Side-chain replacements in a minibinder against a putative endonuclease

The target is a putative endonuclease from Cyclobacteriaceae.

Target sequence: MKTFVYILYSEKLNRFYIGLTTLSVEERIENHLKKKYAKLNFTQKADDWKLYLSFEVLNYSQGRQLELFIKRMKSSKFIKSLKEDKVKYESILNKFKSF

Starting binder: SQAEQAERLRQRFKAQLNRMINALEAGPVTPAAMDRIMRKMKSFLKRLAKTNDLDEMRRLMRDLIAEIKDILANQ

All structures and binding outcomes here come from computation rather than experiment.

Does L45Y undermine the starting design's predicted binding? No, it builds on it. Leu45, in the binder's second helix, only grazes the target's Met1, whereas the larger tyrosine rests against it, probably covering it better. The binder's Glu25 also gains a hydrogen bond to target Thr22, though its Ile21 loses touch with Met1 and Thr22. This mutant becomes the best design so far.

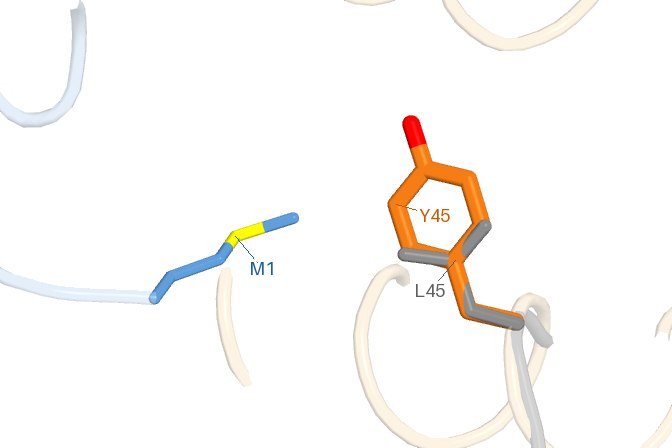
L45Y beside target Met1, with the old side chain gray, the new one orange and target residues blue. Dashes in these pictures mark polar contacts in a single prediction; some don't hold up in repeat predictions, and the text doesn't count them.

Is the I21M and M41R mutant predicted to improve on the best design so far? No, it is a large step backward. In the binder's first helix, Ile21 sits against target Leu23, but methionine only brushes Leu23 and Thr22. Arg41 keeps the old contact with target Met1, while the binder's Glu25 loses its hold on target Tyr60. Either replacement could be responsible.

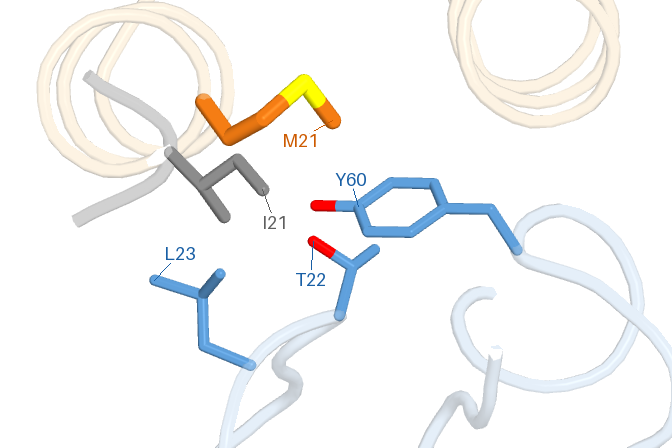
I21M with target Thr22, Leu23 and Tyr60.

True or false: N22Y with D35S strengthens predicted binding. False; it gets much weaker, and the mutant cannot be placed reliably on the target. The binder's Asn22 had hydrogen-bonded to target Arg28 and Asn31, and its Asp35 to target Tyr60 and Ser61. Tyrosine may be too bulky for one site, or serine too short for the other.

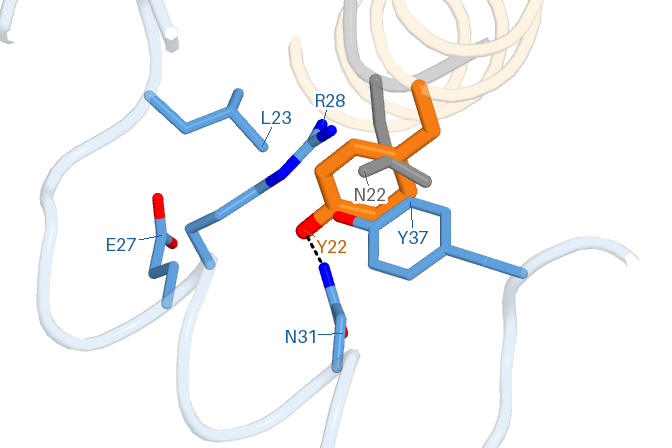
N22Y with target Leu23, Arg28, Asn31 and Tyr37.

Do P31N and M38L cost anything in predicted binding? Yes, a great deal, leaving no dependable model of the complex. In the second helix, Pro31 had lain against target Tyr60 and Arg64, and Met38 against Thr22 and Tyr60. A polar asparagine or a differently shaped leucine may fit poorly around that ring.

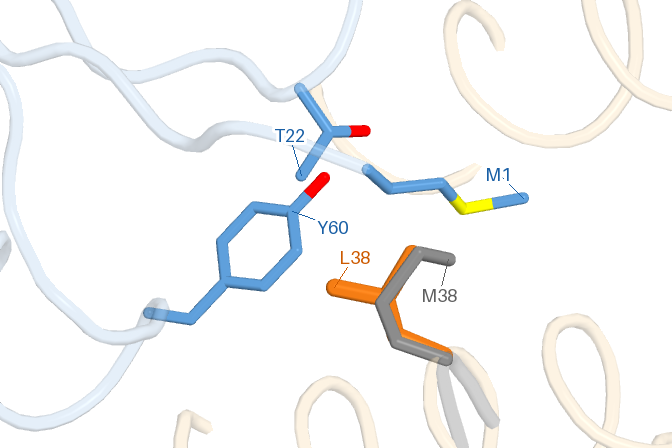
M38L, overlaid on the earlier pose, with target Met1, Thr22 and Tyr60.

Do E25P and Y45F undermine the modelled binding? Yes, severely, and the binder's position becomes uncertain. Its Glu25 had formed a salt bridge with target Arg28 and hydrogen bonds to Thr21, Thr22 and Tyr60. Proline cannot supply these and tends to disrupt helices. Phe45 lacks only the hydroxyl of the tyrosine beside target Met1, but its share is unknown.

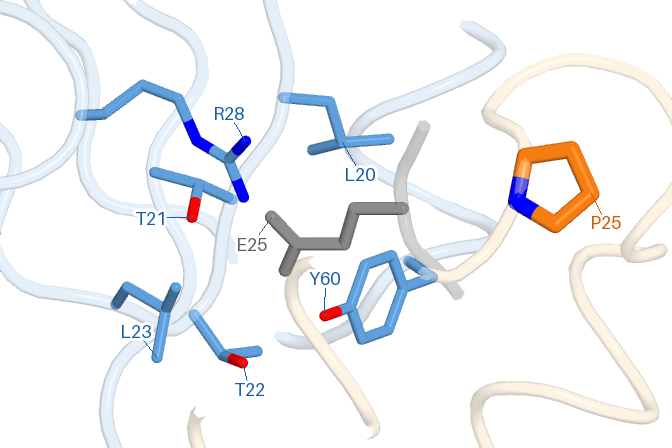
E25P, overlaid on the earlier pose, with target Thr21, Thr22, Arg28 and Tyr60.

Would D35S with M38F be a predicted improvement? No, it is a major setback, with no trustworthy binding arrangement. Serine removes the binder carboxylate that accepts hydrogen bonds from the backbone of target Tyr60 and Ser61. Phenylalanine puts a rigid ring where flexible Met38 met target Thr22 and Tyr60. Either could spoil the fit.

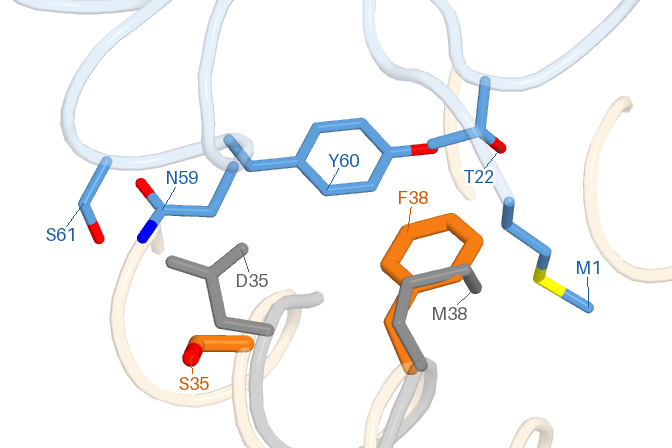
M38F and D35S, overlaid on the earlier pose, with target Thr22, Asn59, Tyr60 and Ser61.

True or false: E25Y with M34W tightens computed binding. False; it weakens sharply, and no clear bound position emerges. The binder's Glu25 and Met34 both touched target Tyr60, so large rings may crowd that spot. Tyrosine also lacks the charge to pair with target Arg28.

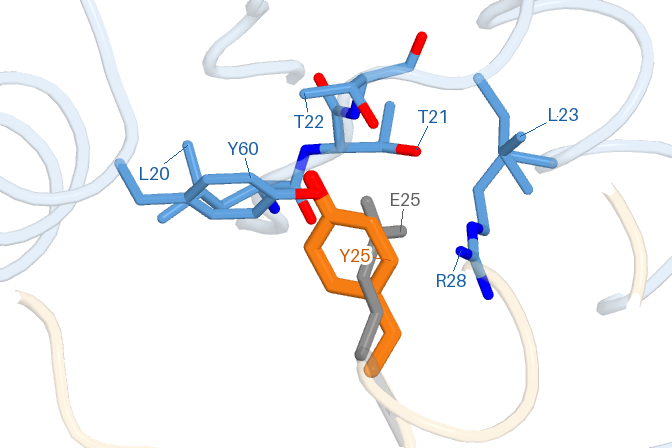
E25Y, overlaid on the earlier pose, with target Thr21, Thr22, Arg28 and Tyr60.

Does P31A cost any predicted binding? No, binding holds about level. The binder's alanine keeps proline's contact with target Tyr60 but not with Arg64, suggesting that a small nonpolar group suffices. The best design so far keeps Pro31.

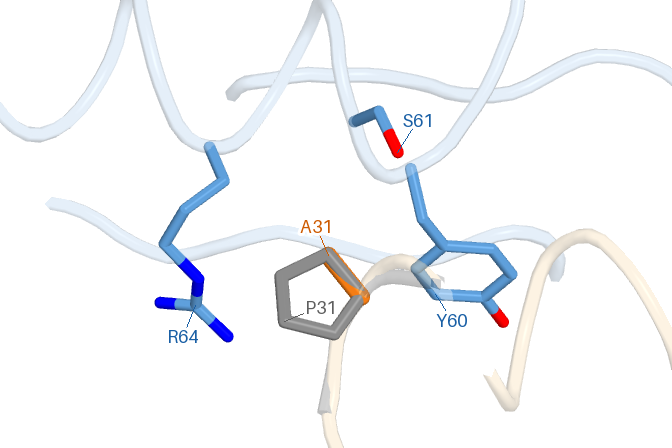
P31A with target Tyr60, Ser61 and Arg64.

Does M41R alone undermine predicted binding? Yes, it does. Like methionine, the binder's arginine touches target Met1, and it adds a hydrogen bond to the backbone of Thr22. However, the binder's Pro31 and Met38 lose contact with target Tyr60, and Glu25 loses its hydrogen bond there, which probably outweighs the gain. The drop is smaller than with I21M included, suggesting that I21M does harm of its own.

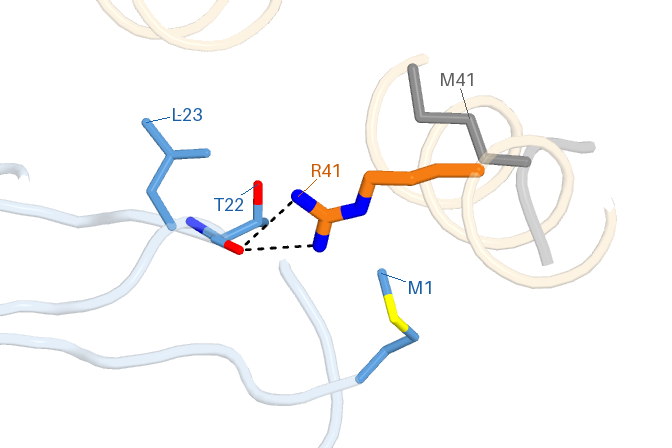
M41R with target Met1, Thr22 and Leu23.

Is N22D expected to improve on the best design so far? No, the two are roughly equal. The binder's aspartate stays against target Leu23 and turns the hydrogen bond with Arg28 into a salt bridge. It also trades a bond to target Asn31 for one to Tyr37. These exchanges seem to cancel, and Asn22 stays for now.

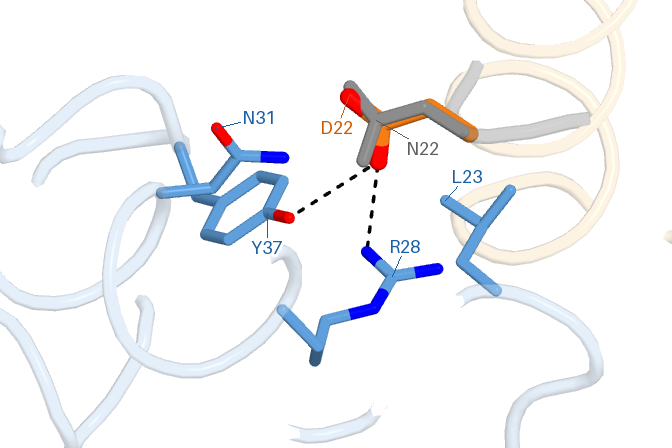
N22D with target Leu23, Arg28, Asn31 and Tyr37.

True or false: P31K with M34Y strengthens modelled binding. False; it falls steeply, and the binder finds no convincing placement. Both original side chains had leaned on target Tyr60. Lysine would bring positive charge near target Arg64, and tyrosine may be too broad to replace Met34.

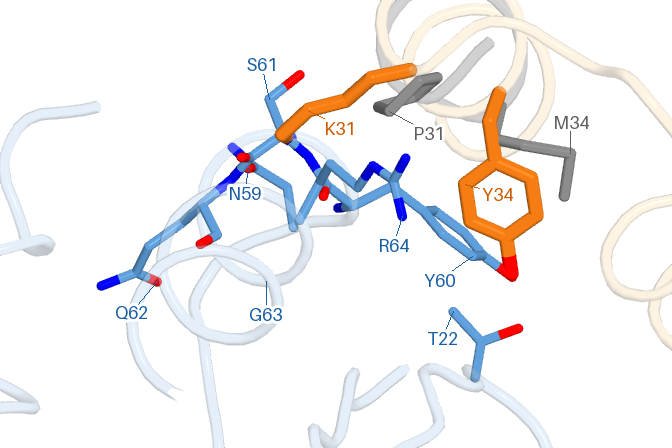
P31K and M34Y, overlaid on the earlier pose, with target Tyr60, Ser61 and Arg64.

Do E25W and M34D carry a predicted cost? Yes, a heavy one, and the complex cannot be modelled with confidence. Tryptophan cannot reproduce the binder's Glu25 bonds around target Thr21 and Arg28, while aspartate puts a charge where greasy Met34 met target Tyr60. Both are plausible causes.

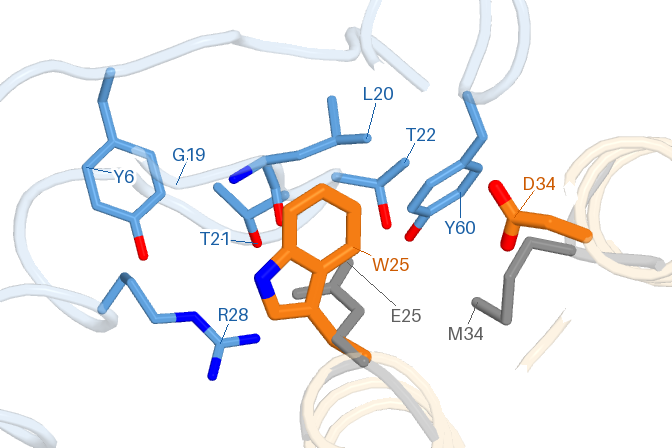
E25W and M34D, overlaid on the earlier pose, with target Thr21, Thr22, Arg28 and Tyr60.

Do N22D and A26S undermine predicted binding? No, they build on it. The binder's Ala26 had no lasting target contact, but serine hydrogen-bonds to target Arg28 and touches Tyr37. Asp22 pairs with Arg28 and now bonds to both target Asn31 and Tyr37, although binder Glu25 loses a bond to Thr22. Since N22D alone was neutral, serine appears to make the difference, perhaps in cooperation with aspartate. Both are carried forward.

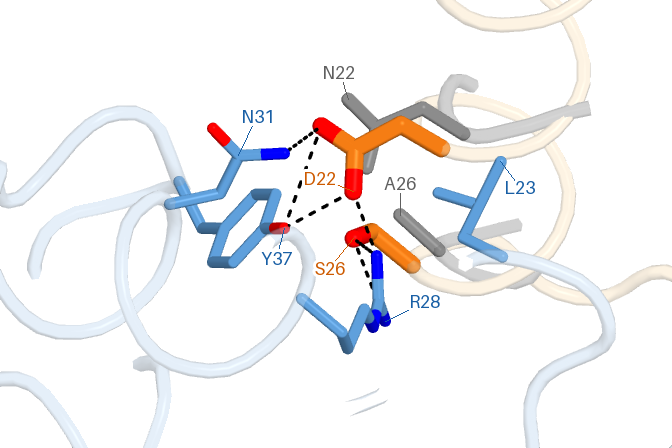
N22D and A26S with target Leu23, Arg28, Asn31 and Tyr37.

Is P31A with M38I a predicted improvement? Yes, it is. The binder's Ile38 keeps methionine's contacts with target Thr22 and Tyr60 and adds Met1, while Ala31 meets Ser61 as well as Tyr60 and Arg64. In the first helix, Asn18 gains a hydrogen bond to target Glu27 and Asp22 a salt bridge to target Lys35, though Ser26 leaves Tyr37. P31A was neutral in an earlier design, so a snugger fit from branched isoleucine is the likelier, though unproven, cause. Both join the best design so far.

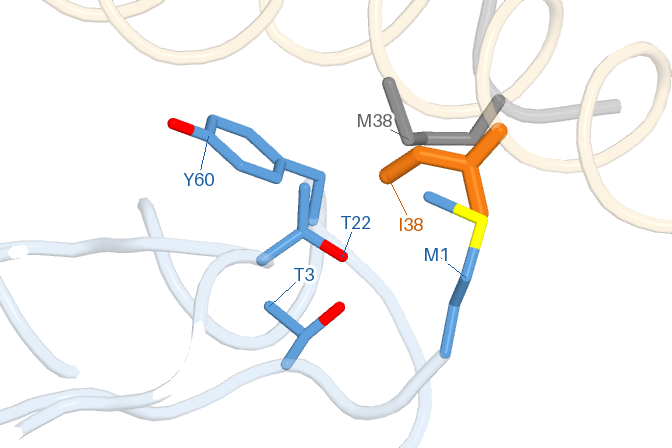
M38I with target Met1, Thr3, Thr22 and Tyr60.

True or false: E25W with I38Q strengthens predicted binding. False; it is far weaker, with no reliable docked structure. The binder again loses the Glu25 salt bridge to target Arg28. Glutamine also brings a polar amide among target Met1, Thr22 and Tyr60, where isoleucine offered a nonpolar surface.

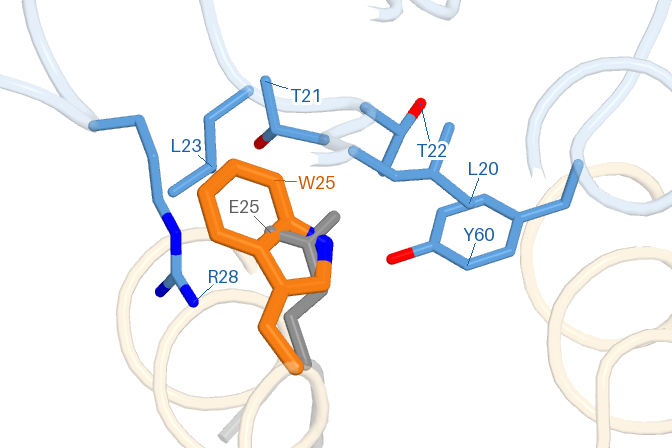
E25W, overlaid on the earlier pose, with target Thr21, Thr22, Arg28 and Tyr60.

Do N18K and D35N cost any computed binding? Yes, a lot, and where the binder sits is left unresolved. Its Asn18 had touched target Leu23 and bonded to Glu27, and lysine may be too long to do likewise. Asparagine matches Asp35 in size but swaps an acceptor oxygen for a donor group, which may suit the target backbone at Tyr60 and Ser61 less well.

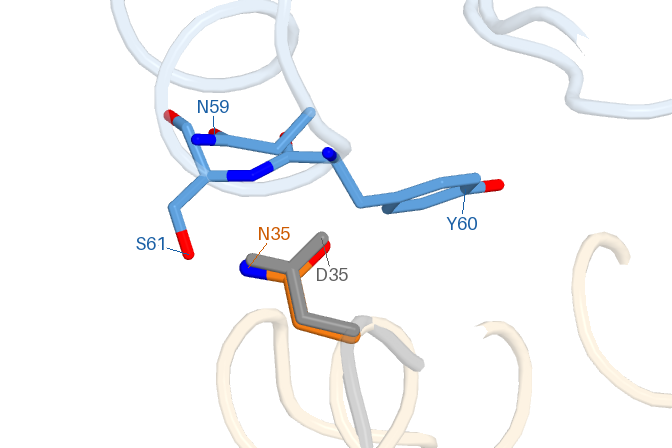
D35N, overlaid on the earlier pose, with target Asn59, Tyr60 and Ser61.

Do I38H and Y45F undermine predicted binding? Yes, badly. The binder's histidine keeps isoleucine's neighbors and adds a hydrogen bond to target Thr22, but Phe45 loses tyrosine's steady contact with target Met1. Bonds from binder Asn18 to target Glu27 and from binder Glu25 to target Tyr60 also disappear. The losses seem to outweigh the gains, though neither replacement can be singled out.

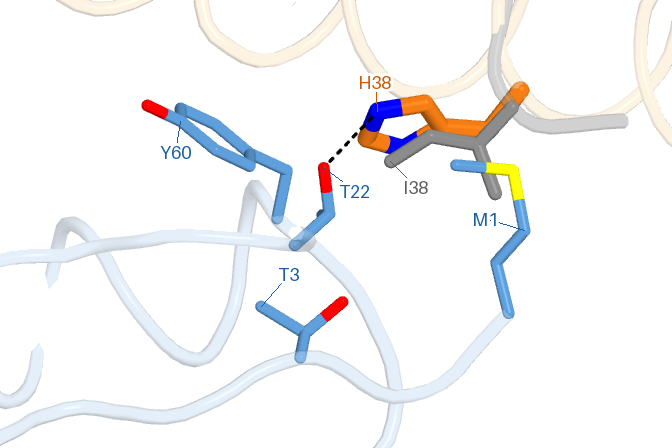
I38H with target Met1, Thr3, Thr22 and Tyr60.

Would E25Q with A31L be a predicted improvement? No, it is a big step backward, without a credible bound structure. Glutamine has the shape of the binder's Glu25 but cannot form its salt bridge with target Arg28. Leucine may also overfill the space Ala31 occupies beside target Tyr60, Ser61 and Arg64.

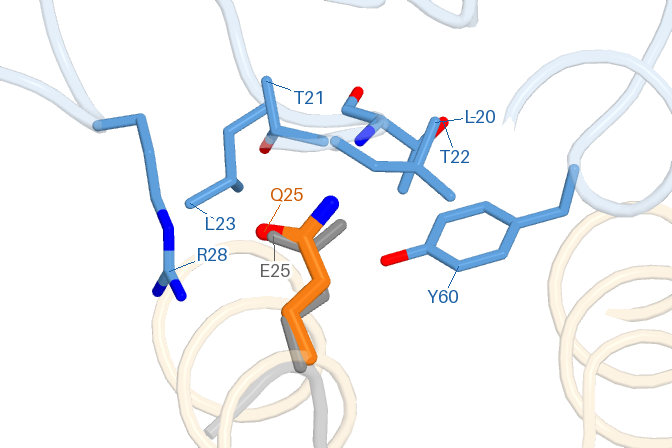
E25Q, overlaid on the earlier pose, with target Thr21, Thr22, Arg28 and Tyr60.

Which design is best overall? It combines N22D, A26S, P31A, M38I and L45Y, and is predicted to bind far better than the start, with a confidently modelled interface.

Final binder: SQAEQAERLRQRFKAQLNRMIDALESGPVTAAAMDRIIRKMKSFYKRLAKTNDLDEMRRLMRDLIAEIKDILANQ

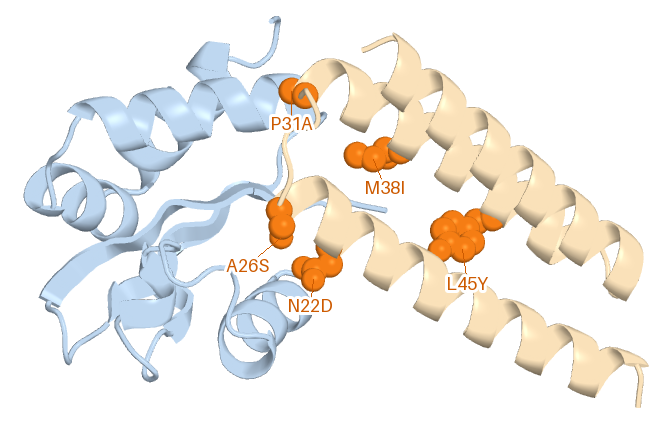
The whole final complex, with the target pale blue, the binder pale orange and side chains that differ from the start as orange spheres.

What does this target want from a binder? On the first helix, the predictions favor acidic side chains facing target Arg28: Glu25, which also bonds to Thr21, Thr22 and Tyr60, and Asp22, best accompanied by a small polar Ser26. Asn18 and Ile21 cover target Leu23. On the second helix, they favor Asp35 against the backbone of target Tyr60 and Ser61, with alanine or proline at 31, Met34 and Ile38 giving nonpolar contact around Tyr60. Met41, Lys42 and Tyr45 lie against target Met1.

The predictions argue against arginine at 41, and against bulky or polar replacements among the nonpolar residues around target Tyr60. Every mutant lacking Glu25 or Asp35 also fares far worse. Apart from M41R, these warnings rest on paired replacements, so the individual causes remain uncertain.